The target is an integrase DNA-binding domain-containing protein from Alphaproteobacteria.

Target sequence: MALTDFAIENAMPKAKAYELGDGGGLYLQVNPSETKLWRMKYRWEGREKKLAIGPYPLVSLADARTKAAWIGMAGVIDCWLWGSAA

Starting binder: MSIMDLFKLARKYKDNEKIQFKIYPLIHIRLDKLVSKYPELAEVYDKSDEIIANAKSLDAALKEMARETEKALKEIRKANQ

In silico complex, binder last:
Amino acid sequence: MALTDFAIENAMPKAKAYELGDGGGLYLQVNPSETKLWRMKYRWEGREKKLAIGPYPLVSLADARTKAAWIGMAGVIDCWLWGSAA
Amino acid sequence: MSIMDLFKLARKYKDNEKIQFKIYPLIHIRLDKLVSKYPELAEVYDKSDEIIANAKSLDAALKEMARETEKALKEIRKANQ
């Protein structure tokens, strides 16, 4: 389910860091310190990897989605290059 | 192309955030591969999240990541002499 600014603003810190997913691999990590970090999941060589994008609110929800799309375009390009070699 | 070449390439486009964000996952993948071979680079890999979280821009983060990576590579070369 996609995030809203309301959901982000009302996300309270917990004893452990937790994740709020936006879809397409984009998620917000909410730390116990109240800091929030945009991250992107991707898969490479059968492993799930996690890439940091930037801190909320410096990186807005809209900015995070734009940056995730750019990152995803790079991943798609790499998949096509690797796939065409096979 | 070395990881240092990838850093230089990304930083060539410091005024184009879109291009930098397209190159950045390639750097992340390359660093992950290098950590498998050179555990000394694990600290740089782990620091990358913190560097991004505290950076004002991706370019600023890439500059710091490149510095840390080069430092670690120098230590690896010295250990192999």
């Amino acid at each position: 389910m996609a995030l809203t600014d309301f959901a982000i603003e009302n996300a309270m810190p917990k004893a452990k860091a937790y994740e709020l997913g936006d879809g397409g691999g984009l998620y917000l990590q909410v730390n116990p310190s109240e800091t929030k970090l945009w991250r992107m999941k991707y898969r490479w060589e059968g492993r799930e990897k996690k890439l940091a994008i930037g801190p909320y609110p410096l990186v807005s929800l809209a900015d995070a989605r734009t940056k995730a799309a750019w990152i995803g375009m790079a991943g798609v390009i790499d998949c096509w290059l690797w796939g065409s070699a096979a | 192309m070395s990881i240092m070449d990838l850093f230089k390439l990304a930083r060539k486009y410091k005024d184009n955030e879109k291009i930098q964000f397209k190159i950045y996952p390639l750097i992340h993948i390359r660093l992950d591969k290098l950590v498998s071979k050179y555990p000394e680079l694990a600290e740089v890999y782990d620091k990358s999240d913190e560097i991004i979280a505290n950076a004002k821009s991706l370019d600023a983060a890439l500059k710091e990541m490149a510095r840390e990576t080069e430092k670690a590579l120098k230590e690896i070369r010295k250990a192999n002499q």

All structures here, and all verdicts on whether a change helps binding, come from computation rather than measurement.

## Step 1: H28->Y/A53->T

Binder H28 hydrogen-bonds to target Y42 and rests against Y42 and L51, while binder A53 grazes target L37 and P55. The variant ranks worse. Y28 keeps only the L51 contact, and T53 remains marginal. Losing Y42 is a plausible cause, though the changes are not tested separately.

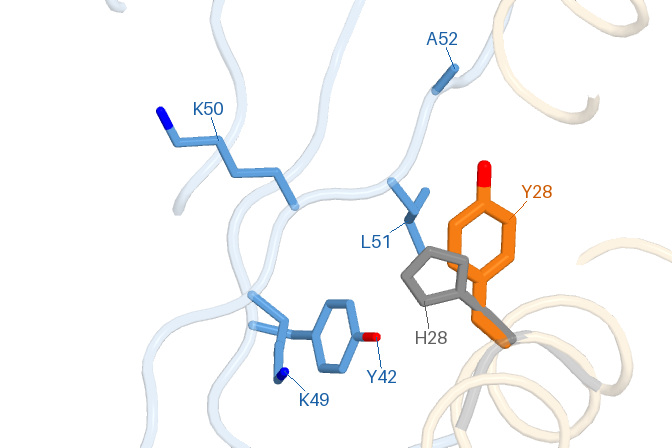
H28->Y near target Y42, K50 and L51, with the old side chain gray, the new one orange and target residues blue. Each close-up shows one of several predicted models, with close polar atoms joined by dashes; the text goes by what most predictions agree on, which may be fewer bonds.

## Step 2: K33->W

Binder K33 lies against target W44 and forms a salt bridge with target E45. The predicted effect is neutral. W33 finds no lasting contact, but binder D32 gains a salt bridge to target R47, which may compensate. The template is unchanged.

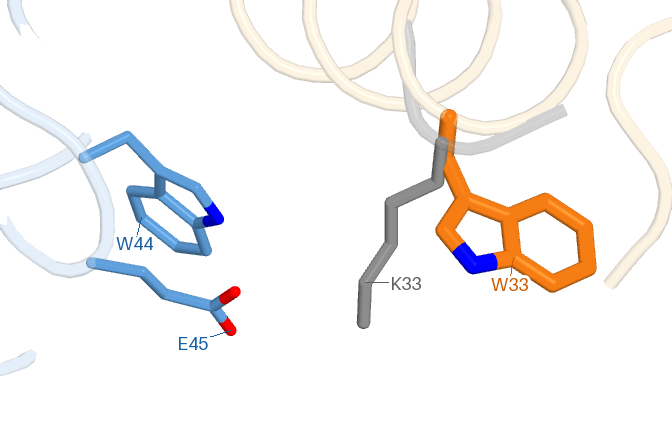
K33->W beside target W44 and E45.

## Step 3: E17->Q/K22->E

Binder E17 touches target K67 and W70, forming a salt bridge with K67. Binder K22 lies on target W70 and M73. This pair ranks far worse, and the binder can no longer be placed reliably. Removing one charge and reversing another may disrupt the patch around W70.

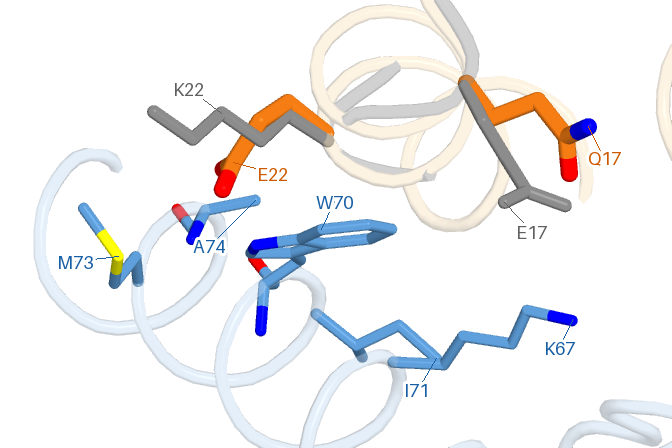
E17->Q/K22->E overlaid on the template's pose, near target K67, W70 and M73.

## Step 4: E17->G/Y45->W

Binder E17 again gives up its side chain, which meets target K67 and W70, while binder Y45 has no regular target contact. The predicted effect is negative. G17 only brushes W70, and W45 stays off the interface. Glycine cannot form the salt bridge and tends to destabilize helices, so it is the likelier, though unproven, cause.

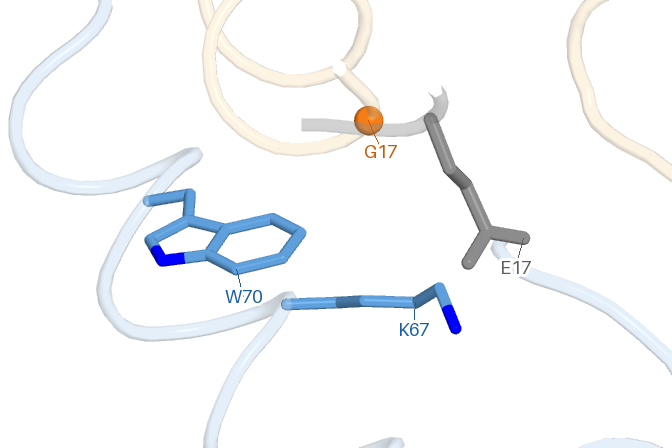
E17->G beside target K67 and W70.

## Step 5: K18->L/Y24->H

Binder K18 rests on target W70. Binder Y24 covers target L51 and A52 and hydrogen-bonds to the A52 backbone. The modelled interaction gets much weaker, with no dependable binding arrangement. The shorter histidine may fail to reach that strand backbone, but L18 could also contribute.

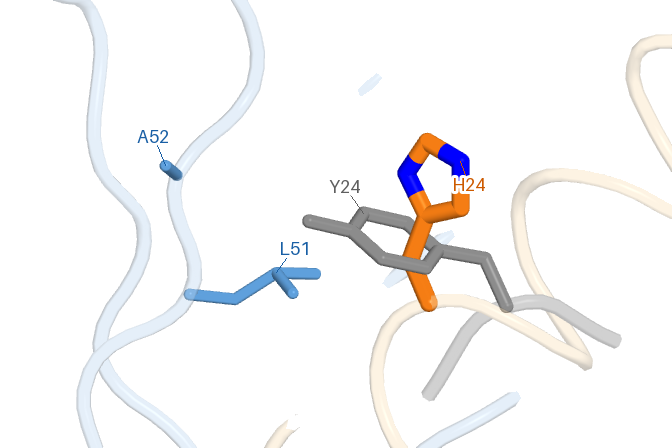
Y24->H next to target L51 and A52.

## Step 6: I29->L

Binder I29 sits against the rings of target Y42 and W44. The swap is predicted to be harmless, without improving on the template. L29 keeps both contacts and reaches target K49, while binder H28 stops packing against Y42. A similarly sized hydrophobic side chain seems to serve equally well.

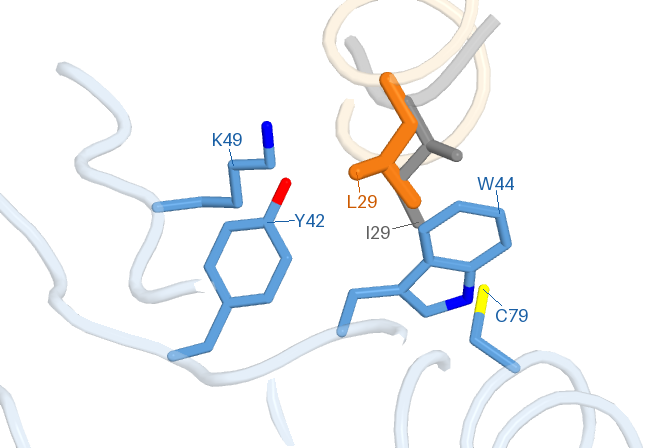
I29->L among target Y42, W44 and K49.

## Step 7: Y24->W/H28->T

Binder Y24 hydrogen-bonds to the target A52 backbone and binder H28 to target Y42, and both lean on target L51. The variant ranks far worse, and its position on the target is uncertain. Tryptophan lacks the tyrosine hydroxyl and threonine has less reach than histidine, so both hydrogen bonds may be lost.

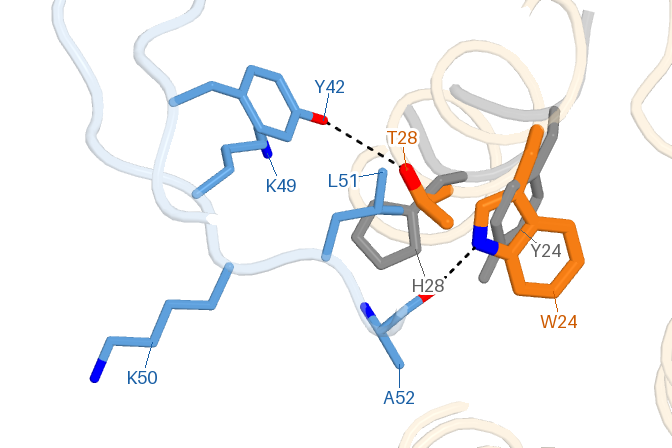
Y24->W/H28->T near target Y42, L51 and A52.

## Step 8: D49->S

Binder D49 forms a salt bridge with target R39. The modelled interaction stays about as strong, and the template stands. S49 only skims target L37, R39 and A52. Elsewhere, binder L26 meets target D78, and binder H28 no longer packs against target Y42. The salt bridge appears dispensable.

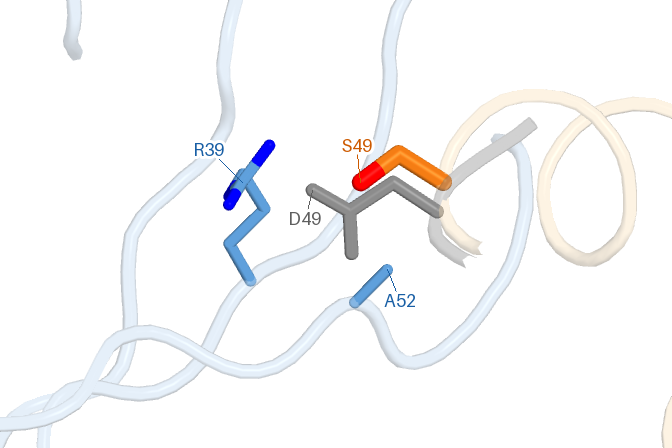
D49->S beside target R39 and A52.

## Step 9: K18->Y/I52->Y

Binder K18 contacts target W70, and binder I52 contacts target A52 and I53. Together the changes are predicted to be harmful. Y18 still meets W70, but binder E17 loses its contact there, and Y52 touches only A52. The bulkier rings may fit less well at either site.

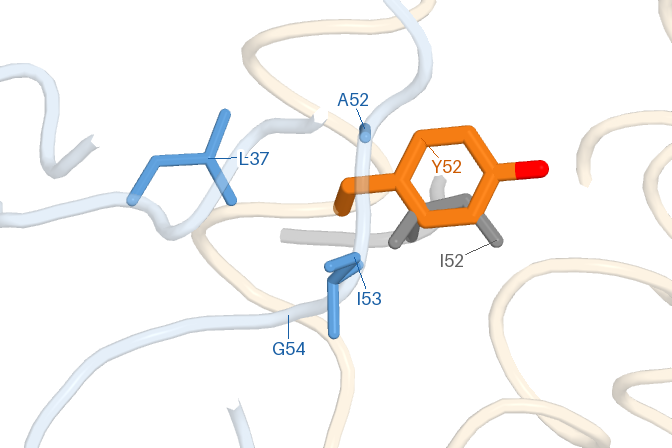
I52->Y near target A52, I53 and G54.

## Step 10: I29->F

Phenylalanine replaces binder I29, which touches target Y42 and W44. It ranks level with the template and is not kept. F29 holds Y42 and trades W44 for target A74, G75 and D78. Binder D32 gains contact with W44 and a hydrogen bond to Y42, and binder K22 gains a backbone hydrogen bond with target W70. However, binder E17 and K18 stop packing on W70, and the salt bridge to target K67 breaks. Gains and losses apparently cancel.

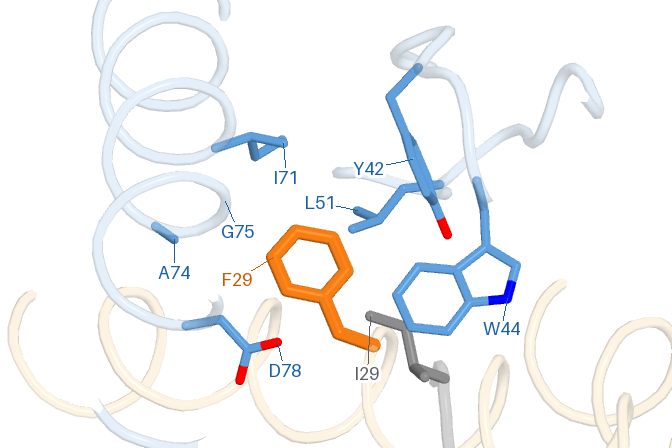
I29->F among target Y42, W44, A74 and D78.

## Step 11: I29->V

Here binder I29, against target Y42 and W44, is shortened. The predicted effect is negligible, so isoleucine stays. V29 reaches the same rings, suggesting that this position accepts hydrophobic side chains of various sizes.

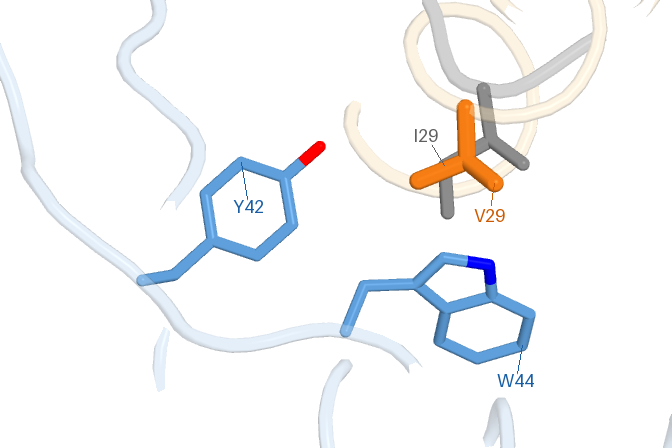
V29, from I29->V, beside target Y42 and W44.

## Step 12: D49->K/I52->N

Binder D49 pairs with target R39, and binder I52 lies on target A52 and I53. The predicted effect is strongly negative, and no trustworthy complex emerges. Serine was tolerated at 49, so losing the salt bridge is an unlikely explanation by itself. Lysine may repel R39, and asparagine may suit the nonpolar patch poorly.

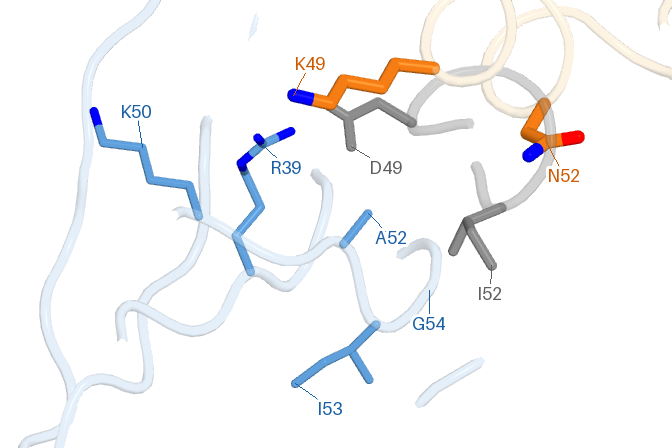
D49->K/I52->N overlaid on the template's pose, near target R39, A52 and I53.

## Step 13: P25->F

Binder P25, in the second helix, touches only target I71. The modelled interaction gets stronger, and this variant becomes the template. F25 reaches target Y42, L51, I71 and I77, although binder I29 loses Y42 and binder I52 loses target I53. The ring probably fills a hydrophobic hollow between the target's strands and helices. Removing proline may also steady the binder's helix.

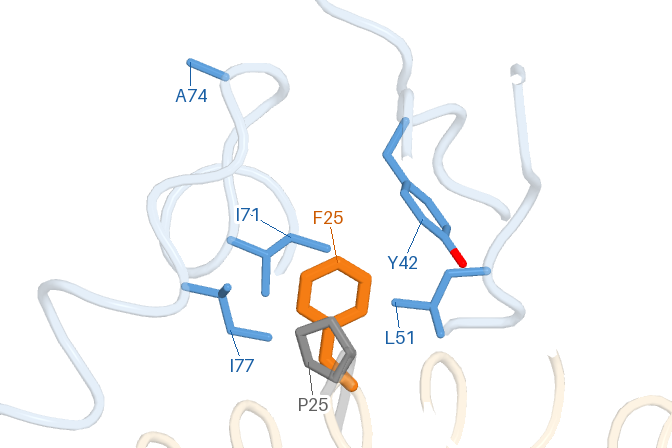
P25->F among target Y42, L51, I71 and I77.

## Step 14: D49->P/A53->M

In the third helix, binder D49 has its salt bridge to target R39, and binder A53 now rests on target L37. The pair ranks better and joins F25 in the template. P49 sits against target R39 and A52, M53 spans target T35 and L37, and binder F25 gains target A74. Broader nonpolar contact with the strands likely outweighs the lost charge pair, but neither change can be credited alone.

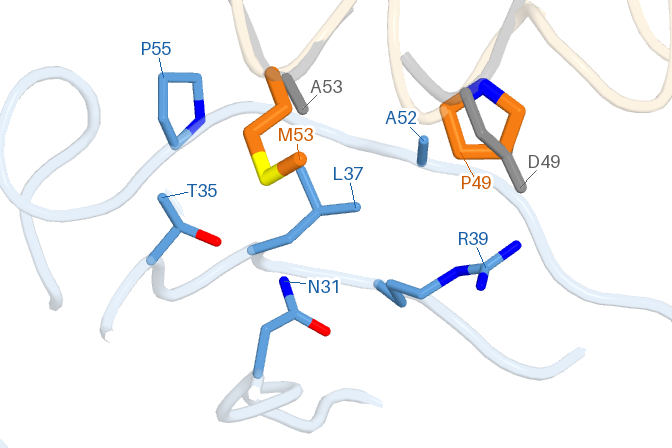
D49->P/A53->M near target T35, L37, R39 and A52.

## Step 15: I29->L

In the current template, binder I29 touches only target W44. Leucine is predicted to make little difference and is not adopted. L29 keeps W44 and regains target Y42, which may add little now that binder F25 covers that ring.

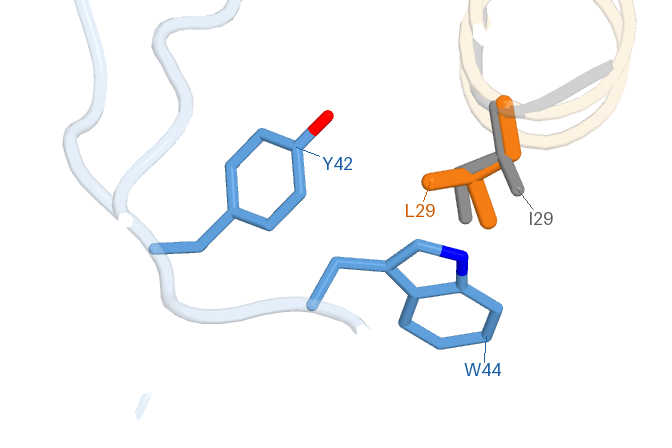
I29->L beside target Y42 and W44.

## Step 16: D32->K/Y45->F

Binder D32 lies against target K49 in a salt bridge, while binder Y45 makes no consistent target contact. The variant ranks far worse and has no well-defined placement. Repulsion between K32 and target K49 is the natural suspect, though an effect of F45 on the binder's fold cannot be excluded.

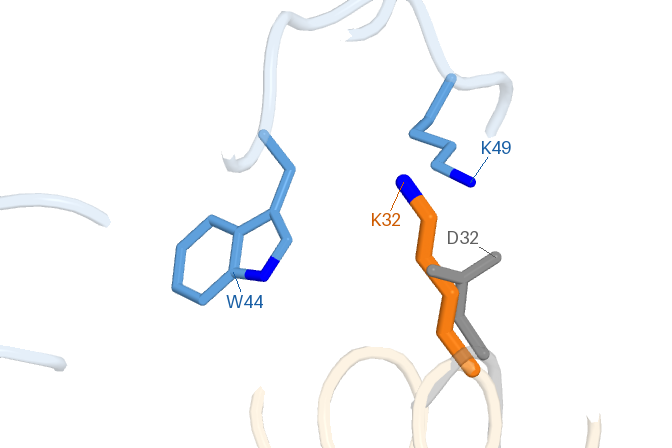
D32->K overlaid on the template's pose, near target W44 and K49.

## What this target wants

The best design carries P25->F/D49->P/A53->M. It ranks far better than the start, and its interface is predicted with confidence.

Final binder: MSIMDLFKLARKYKDNEKIQFKIYFLIHIRLDKLVSKYPELAEVYDKSPEIIMNAKSLDAALKEMARETEKALKEIRKANQ

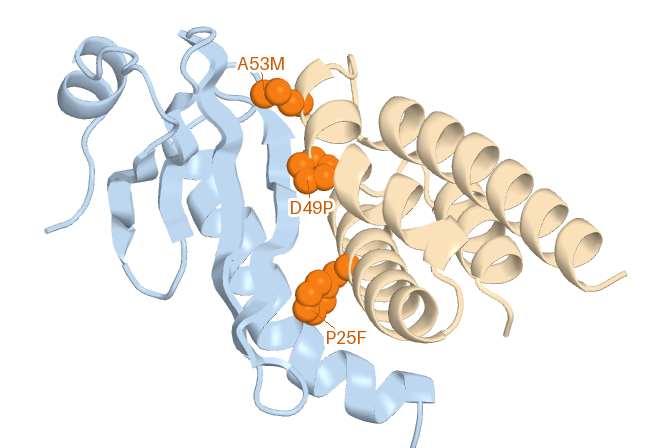
The final complex, with the target pale blue, the binder pale orange and the changed side chains as orange spheres.

The predictions favor an aromatic center on the binder's second helix. F25, the only improvement isolated, contacts target Y42, L51, I71 and A74. Beside it, binder F21, never varied, covers target I53, K67, W70 and I71.

Around this center, they favor keeping binder Y24 and H28, which hydrogen-bond to the target A52 and K50 backbones and to Y42. They also favor acidic binder residues at 17 and 32, facing target K67 and K49, and lysines at 18 and 22 along target W70. This evidence comes from paired changes, so individual contributions are uncertain.

On the third helix, the predictions favor nonpolar binder residues P49, I52 and M53 over target T35, L37, R39 and A52. Binder position 29 accepts any of the hydrophobic residues tried, and the salt bridges from binder 33 and 49 appear optional.

The models argue against placing lysine opposite target R39 or K49, disturbing the hydrogen bonds along the strands, or putting tyrosine or asparagine at binder position 52.